# Tuning a minibinder against a transposase helix-turn-helix protein

The target is a transposase helix-turn-helix domain-containing protein, or possibly one domain of it, from the beetle Acanthoscelides obtectus. Its site is largely helical, with hydrophobic and aromatic side chains bordered by polar loops.

Target sequence: MINICRKSFGEFYHLYRDARKYPEKFYEYLRMSKESFDLLLSHLDPYLCGIGTNFRERISAEQRLVITLRFLATGESYRSLALHFRLGVATVSNIVNHTCMVIWDTMKSDYLPKPTQATLG

The 71-residue minibinder meets this site mainly through its first two helices.

Starting binder: MRYYREFAILVRAEAAADDLSEEQRREFRREMRRFARAIERGDPEAMRRARRRMRLAFSGNEVIRRFLDRR

This is the structural model for those sequences.
Amino acid sequence: MINICRKSFGEFYHLYRDARKYPEKFYEYLRMSKESFDLLLSHLDPYLCGIGTNFRERISAEQRLVITLRFLATGESYRSLALHFRLGVATVSNIVNHTCMVIWDTMKSDYLPKPTQATLG
Amino acid sequence: MRYYREFAILVRAEAAADDLSEEQRREFRREMRRFARAIERGDPEAMRRARRRMRLAFSGNEVIRRFLDRR
Repeated sequence: MINICRKSFGEFYHLYRDARKYPEKFYEYLRMSKESFDLLLSHLDPYLCGIGTNFRERISAEQRLVITLRFLATGESYRSLALHFRLGVATVSNIVNHTCMVIWDTMKSDYLPKPTQATLG
Repeated sequence: MRYYREFAILVRAEAAADDLSEEQRREFRREMRRFARAIERGDPEAMRRARRRMRLAFSGNEVIRRFLDRR
């Protein structure tokens, strides 16, 4: 039974981690380059990580971003994502909503304020 | 809540479209700016107009179109 559980690991462990080894597969999986994904992740990581250590080995910032980008790219239902990632439906919904809020809070200034573009240039 | 999702879609689309010309990228960012301002004002009609303009202007870009057709 132990080996069956390990083979049942979700899409993050098997598809995403494998796709990172091959640029073409990574682009096909997330519809962006690995470099663009890693840059986006570096901006969001401080805000997606839990503050405490109570959630060790739970859902990492990397996995949260992958789930969210898959949702945004495919329009797949929360139920379908939950099945593929081996998570609860409510967990997937919370991850997607929270990650989108973090994207807004951390990146809106790249588009809105005058200091980031005209006065610095 | 709903507009966070919409904004995230646009951020993802720009990040995924590695082959935009400088002019196309400036135009996309201009519409992104209009979209973000509409979010701050709470103006859903302005949000819809900006998204529609992006969809029409970038209909020839398969990467961008795929994200915007999701609706």

All structures and binding effects here are model predictions, not experimental findings. Each variant applies a few swaps to the incumbent, the best design so far.

## Phe7Tyr and Ala36Gly

This variant binds better than the starting design: agree or disagree? Disagree; it is predicted to be about equal, and neither swap is kept.

In helix 1, Tyr7 still packs against the target's Trp104 and Met107, trading contact with Ile103 and Tyr111 for a hydrogen bond to Met107's backbone. Gly36, in helix 2, only grazes the target's Trp104. Gains and losses may cancel.

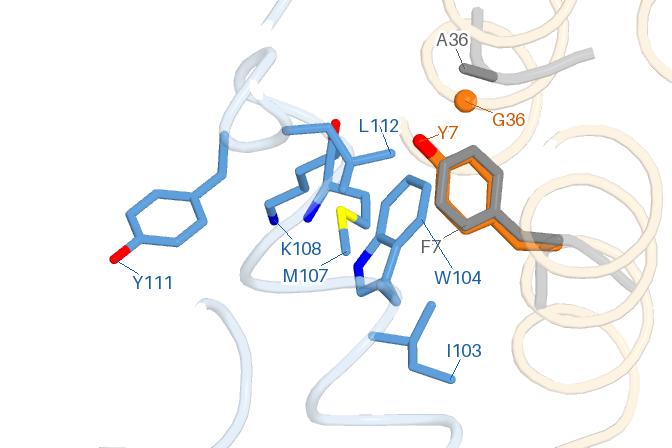
Phe7Tyr and Ala36Gly near the target's Trp104 and Met107, with old side chains gray, new ones orange and target residues blue. These views use one predicted model apiece and draw its polar contacts as dashes; a bond that most other predictions lack is treated as absent in the text.

## Met1Asn and Asp18Glu

Which binds more tightly, this variant or the incumbent? The variant, by a large predicted margin, so it becomes the incumbent.

Position 1 has no steady contact either way. In the loop after helix 1, Asp18 hardly reaches the target's Ser33 and Ser36, whereas Glu18 hydrogen-bonds to both. One extra methylene plausibly brings the carboxylate within range.

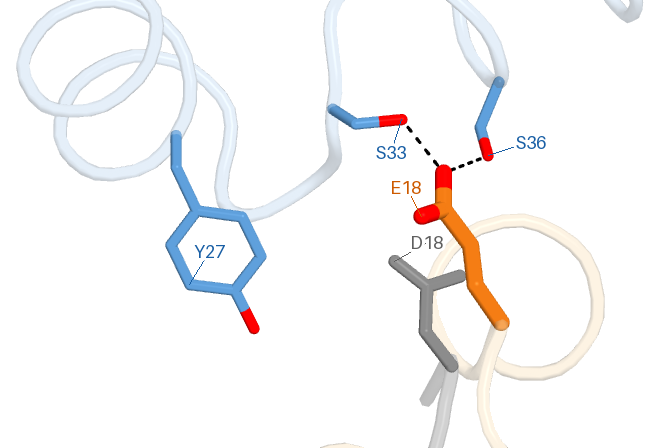
Asp18Glu beside the target's Ser33 and Ser36.

## Arg5Phe, Ala8Trp and Phe67Gln

With these swaps, would the binder hold on more firmly? No, far less firmly in the prediction, and the incumbent stays.

Beforehand, Arg5 hydrogen-bonds to the target's Tyr78 and Asn97, Ala8 rests on its Ile103, and Phe67 brushes its Arg31. The variant has no reliable placement, so lost hydrogen bonds and crowding by tryptophan are only possibilities.

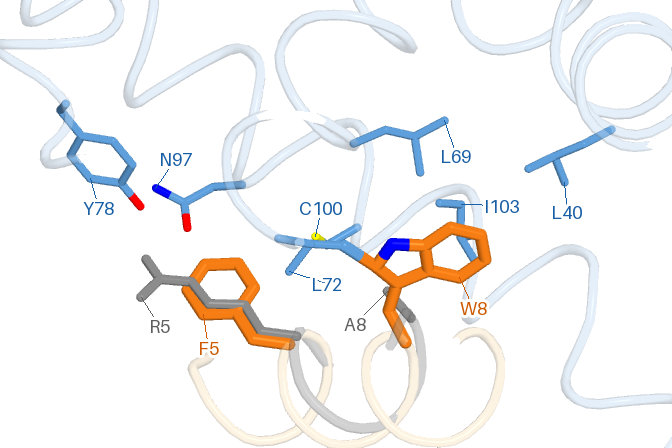
Arg5Phe and Ala8Trp near the target's Tyr78, Asn97 and Ile103.

## Glu14Asn and Phe67Trp

Could these swaps cost the binder some grip? Yes, the predicted grip loosens greatly, and both are dropped.

Glu14, in helix 1, hydrogen-bonds to the target's Tyr111, which the shorter, neutral Asn14 scarcely reaches. Trp67, in helix 4, gains packing on the target's Leu72 and Ala73, but Arg12 loses contact with that alanine. Either swap could be responsible.

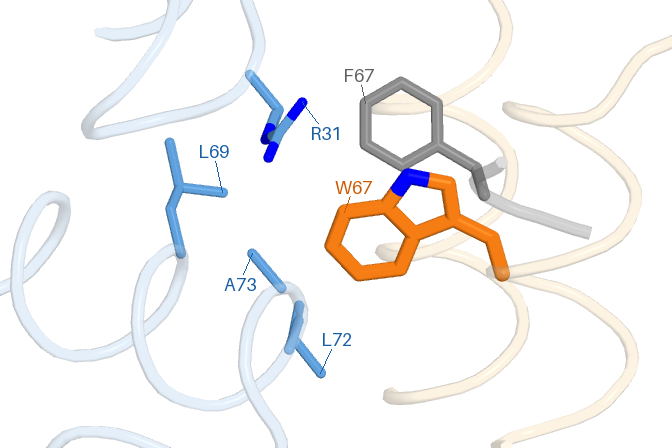
Phe67Trp near the target's Leu72 and Ala73.

## Arg37Glu and Phe67Pro

Would this variant bind any differently from the incumbent? Yes, it is predicted to bind more strongly, and it takes over.

Glu37 packs on the target's Leu112 as arginine does, while Pro67 gives up a marginal contact. Elsewhere, Ala8 regains the target's Cys100, and Arg12 adds a hydrogen bond to its Arg31 backbone. The benefit may be indirect, or reflect less positive charge in an arginine-rich helix.

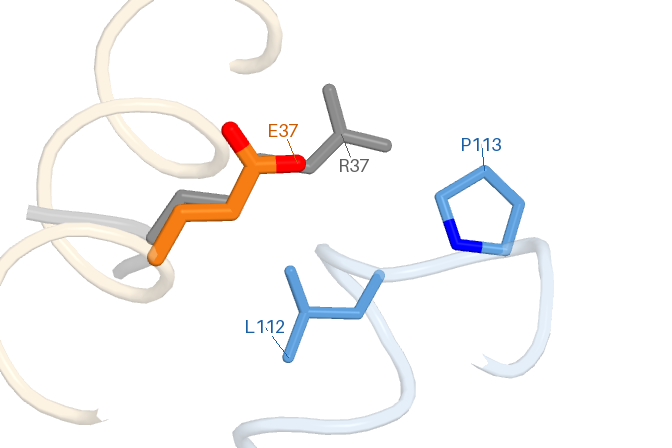
Arg37Glu beside the target's Leu112 and Pro113.

## Ile9Val, Met32Ile and Arg71Gln

What is the expected effect on binding? It is expected to improve, and all three swaps carry forward.

Val9 keeps the packing on the target's Leu72, and Ile32 keeps that on its Tyr111. Position 71, at the binder's end, has no lasting contact either way. These unchanged contacts do not explain the gain.

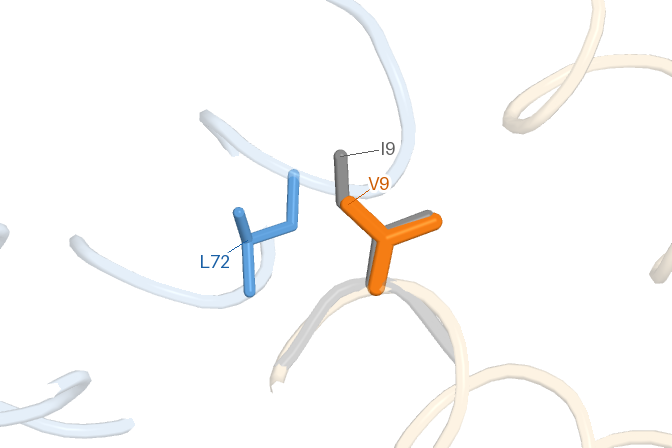
Ile9Val against the target's Leu72.

## Ala16Leu and Glu18Asp

This variant outdoes the incumbent: agree or disagree? Disagree; predicted binding is much worse, so it is set aside.

Leu16 adds the target's Arg31 to alanine's contact with its Met32, but Asp18 loses both serine hydrogen bonds. This supports the importance of glutamate's reach, though the bulkier leucine may share the blame.

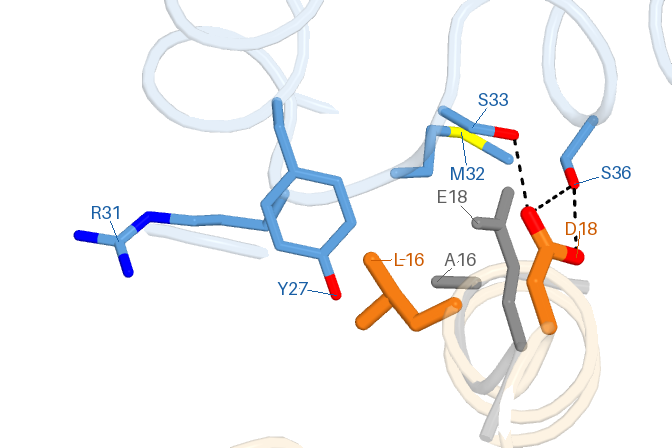
Ala16Leu and Glu18Asp near the target's Met32, Ser33 and Ser36.

## Arg12Gly, Ala36Gly and Glu40Gln

Which holds the target more tightly, variant or incumbent? The incumbent does in the model, and it remains.

Arg12 hydrogen-bonds to the backbone of the target's Leu30 and Arg31 and packs on its Leu69 and Ala73; glycine loses all of this. Gly36 thins the packing on the target's Trp104 and Leu112, and neutral Gln40 forfeits a salt bridge to its Lys108. Since Gly36 is tolerated alongside Tyr7, the other two swaps are likelier causes.

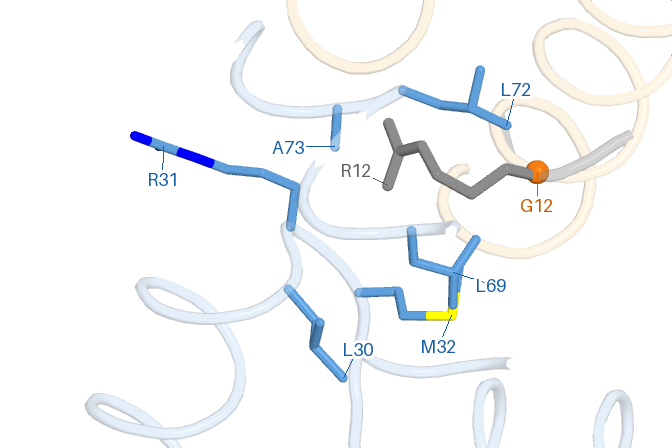
Arg12Gly near the target's Leu30, Arg31 and Leu69.

## Phe7Val and Ala36Trp

Would these swaps give a firmer hold? No, the modelled hold is far weaker, and neither is kept.

Phe7 spans the target's Ile103, Trp104, Lys108 and Tyr111, while valine reaches only the first two. Trp36 picks up the other two from helix 2, but bulk from that direction seems a poor substitute for the original ring.

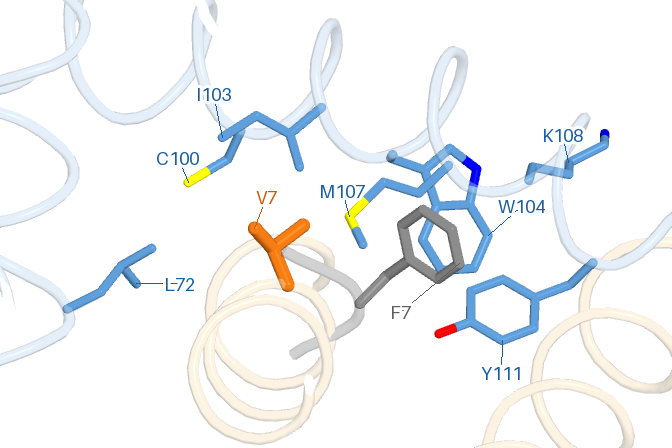
Phe7Val beside the target's Ile103, Trp104, Lys108 and Tyr111.

## Glu14Lys and Ala16Lys

Could this pair loosen the grip? Yes, sharply in the prediction, so the incumbent stands.

Lys14 packs on the target's Tyr111 without glutamate's hydrogen bond. Lys16 gains hydrogen bonds to the target's Tyr27 and Arg31 backbone, while Arg12 loses its own bond to that backbone. The two binder residues may be competing for one partner.

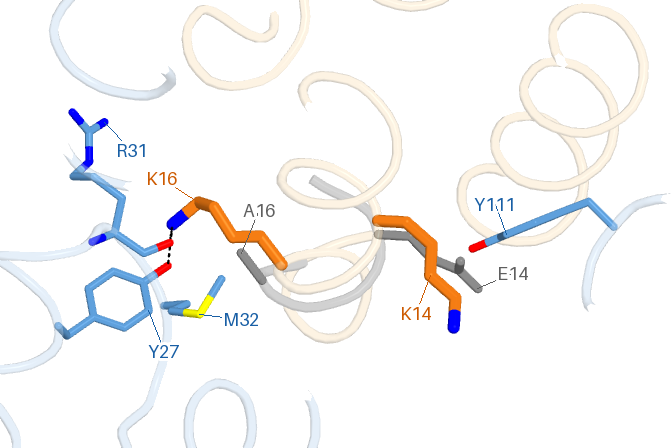
Ala16Lys and Glu14Lys near the target's Tyr27, Arg31 and Tyr111.

## Arg12Trp and Arg33Glu

Would these swaps change binding at all? Yes, it is predicted to weaken, and they are discarded.

Trp12 preserves arginine's packing and its bond to the target's Leu30 backbone, but not the bond to Arg31, perhaps because indole has only one donor. Glu33, in helix 2, keeps the target's Tyr111 but loses its Leu112 and Pro113.

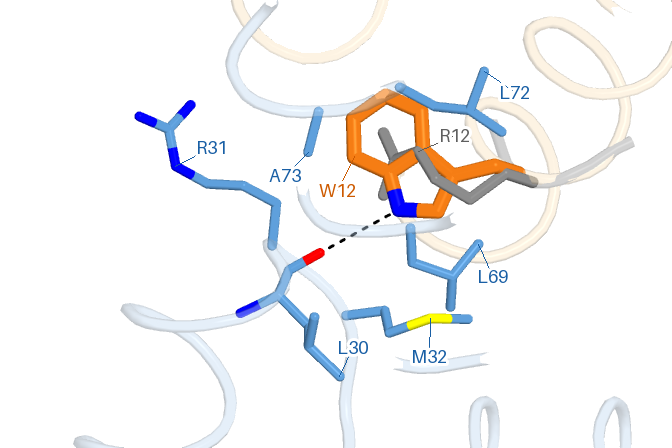
Arg12Trp near the target's Leu30, Arg31 and Ala73.

## Phe7Val and Ala8Tyr

What should this pair do to binding? It is expected to diminish it greatly, leaving the incumbent in place.

Val7 again covers less than phenylalanine. Ala8 fits against the target's Cys100 and Ile103, whereas Tyr8 lies on its Leu72 and Ala73. The binder shifts and its Tyr4 loses the target's Met101 and Trp104, suggesting too little room for a ring at position 8.

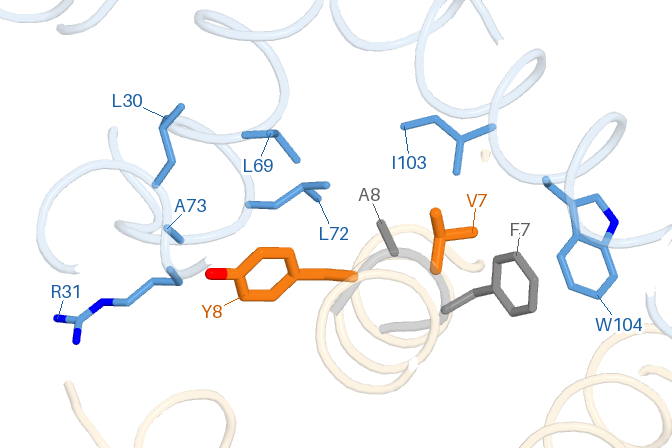
Ala8Tyr and Phe7Val near the target's Leu72 and Ile103, with the old binder laid onto the new pose.

## Glu14Asp, Ala16Val and Arg29Gln

This variant is the better binder: agree or disagree? Disagree; it is predicted to bind worse and is not adopted.

Asp14 keeps the hydrogen bond to the target's Tyr111, and Val16 still packs on its Met32. However, Gln29 in helix 2 loses arginine's bond to the target's Asp110 backbone, and Glu18 loses both serines. Branching at position 16 may disturb the nearby loop.

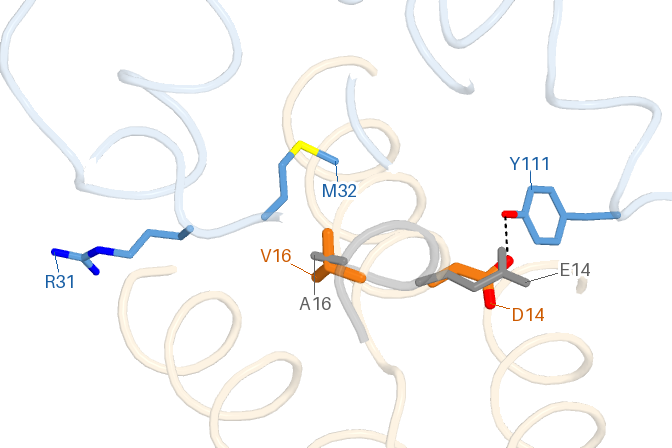
Ala16Val and Glu14Asp beside the target's Met32 and Tyr111.

## Phe7Met and Glu14Gln

Between this variant and the incumbent, which binds more tightly? The incumbent, by a wide computed margin, so it stays.

Flexible Met7 retains the target's Trp104 and Tyr111 but misses its Ile103 and Lys108. Gln14 keeps glutamate's contacts, hydrogen bond included. The missing ring is the more visible explanation, although the lost charge may matter too.

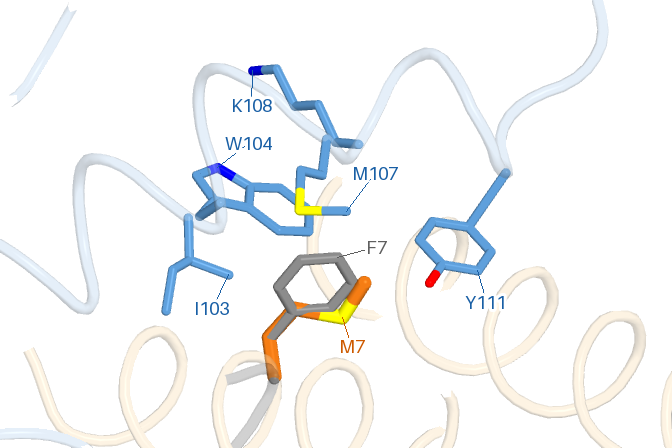
Phe7Met among the target's Ile103, Trp104 and Tyr111.

## Arg5Lys and Ile32Val

With these swaps, would the binder hold more firmly? No, about as firmly as before in the model, and the incumbent remains.

Lys5 stays on the target's Cys100 and exchanges packing on its Phe71 for hydrogen bonds to its Tyr78 and Asn97. Val32 still meets the target's Tyr111. Both swaps preserve side-chain character, which probably explains the tolerance.

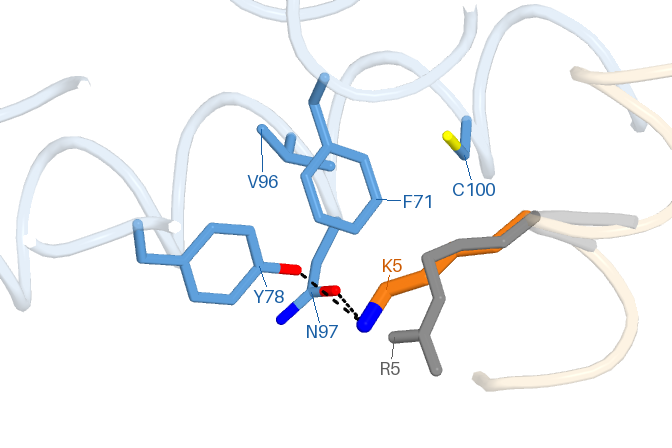
Arg5Lys near the target's Tyr78, Asn97 and Cys100.

## Phe7Val, Val11Met and Val63Trp

Could these swaps cost any grip? Yes, a great deal of predicted grip, so none is kept.

Val7 now contacts only the target's Trp104. Met11 extends to that tryptophan while keeping valine's partners, and Trp63 in helix 4 packs on the target's Arg31. Added packing apparently cannot offset the missing ring and the hydrogen bonds lost by Glu18 and Arg29.

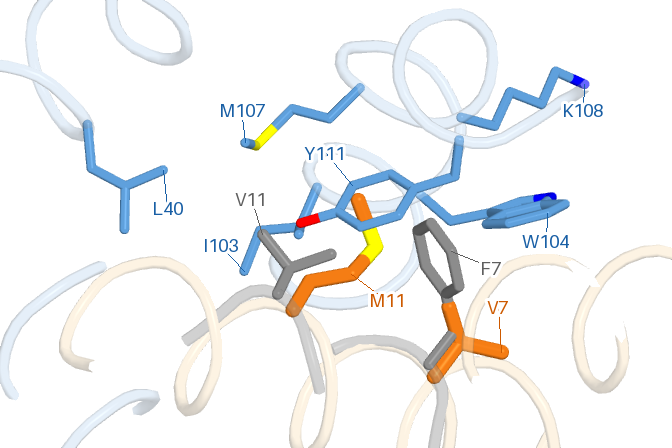
Val11Met and Phe7Val near the target's Trp104 and Met107.

## Glu14Arg, Arg33Ile and Glu40Lys

Would this variant bind differently from the incumbent? Yes, far more weakly by prediction, and it is dropped.

No dependable pose emerges, so the new contacts are unknown. The old Glu14 and Arg33 both engage the target's Tyr111, and Glu40 pairs with its Lys108. A lysine at position 40 could turn that attraction into repulsion.

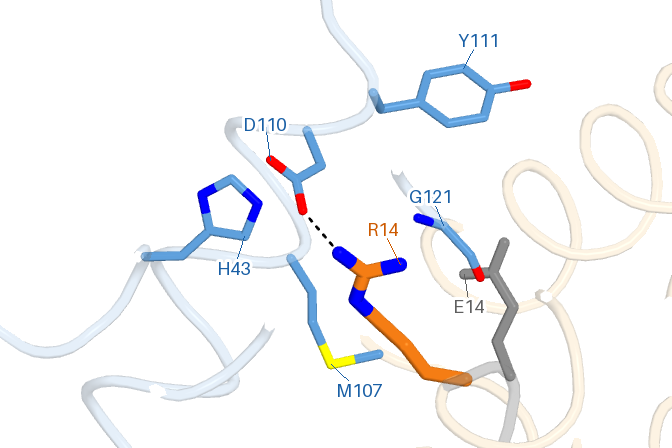
Glu14Arg near the target's Asp110 and Tyr111.

## Phe7Ala, Val9Met and Ala16Met

What effect is expected here? Binding is expected to fall steeply, and the incumbent stays.

Ala7 merely grazes the target's Ile103, Met9 loses its Leu72, and Met16 loses its Met32. Helix 1 thus sheds hydrophobic contact at three points, and the longer side chains find no steady replacement partners.

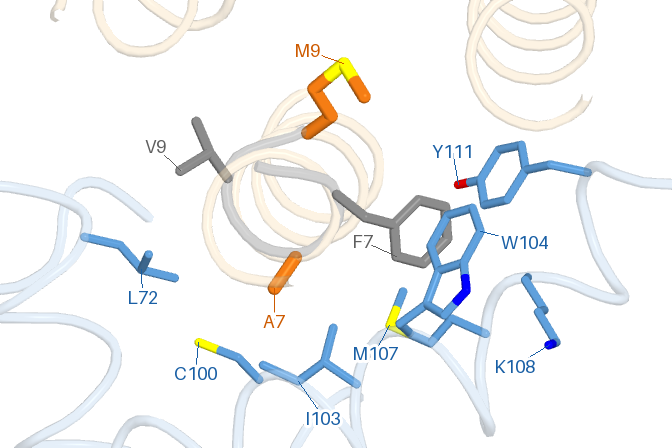
Phe7Ala and Val9Met near the target's Leu72, Ile103 and Trp104.

## Ala8Tyr and Arg33Leu

This variant improves on the incumbent: agree or disagree? Disagree; predicted binding is far worse, and neither swap survives.

Tyr8 leaves the target's Cys100 and Ile103 for its Leu69, Leu72 and Met107, while Leu33 loses its Pro113. The binder shifts again, pulling Phe7 off the target's Ile103 and Tyr111. Both Tyr8 variants move, which points to crowding at that position.

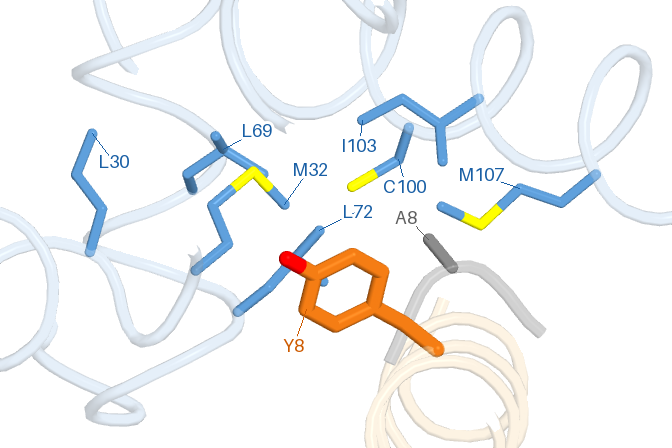
Ala8Tyr among the target's Leu69, Leu72 and Met107.

## What the predictions favor

The overall best design carries Met1Asn, Ile9Val, Asp18Glu, Met32Ile, Arg37Glu, Phe67Pro and Arg71Gln. It has a confidently modelled interface and is predicted to bind far better than the start.

Final binder: NRYYREFAVLVRAEAAAEDLSEEQRREFRREIRRFAEAIERGDPEAMRRARRRMRLAFSGNEVIRRPLDRQ

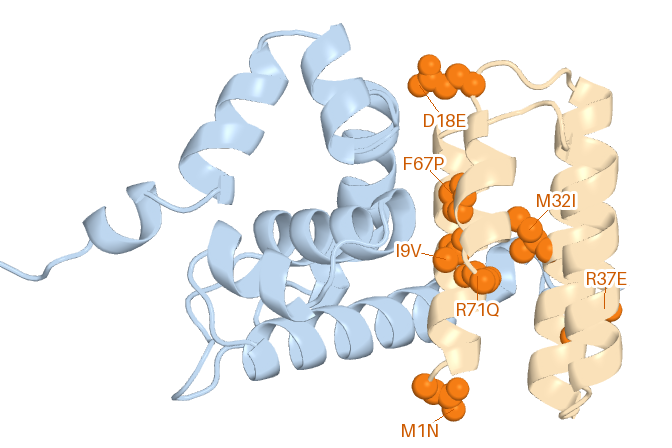
The final complex, with the target pale blue, the binder pale orange and side chains that differ from the start as orange spheres.

Because swaps come in groups, each positional preference is an inference. In helix 1, the predictions favor an aromatic ring at position 7 against the target's Trp104, small alanines at 8 and 16, and arginine at 12 to bond with the target's loop backbone. Tyr4, Val9 and Val11 supply surrounding packing, and position 5 accepts arginine or lysine. Glutamate is favored at 14, beside the target's Tyr111, and at 18, where it reaches the target's Ser33 and Ser36.

In helix 2, the favored arrangement has Arg29, a branched hydrophobic residue at 32 and Arg33 around the target's Tyr111, a small residue at 36, and Glu40 facing its Lys108.

The predictions discourage removing the ring at 7, enlarging 8 or 16, replacing Arg12 or Glu14, and shortening Glu18. Extra bulk can add local contacts while costing others that appear to matter more.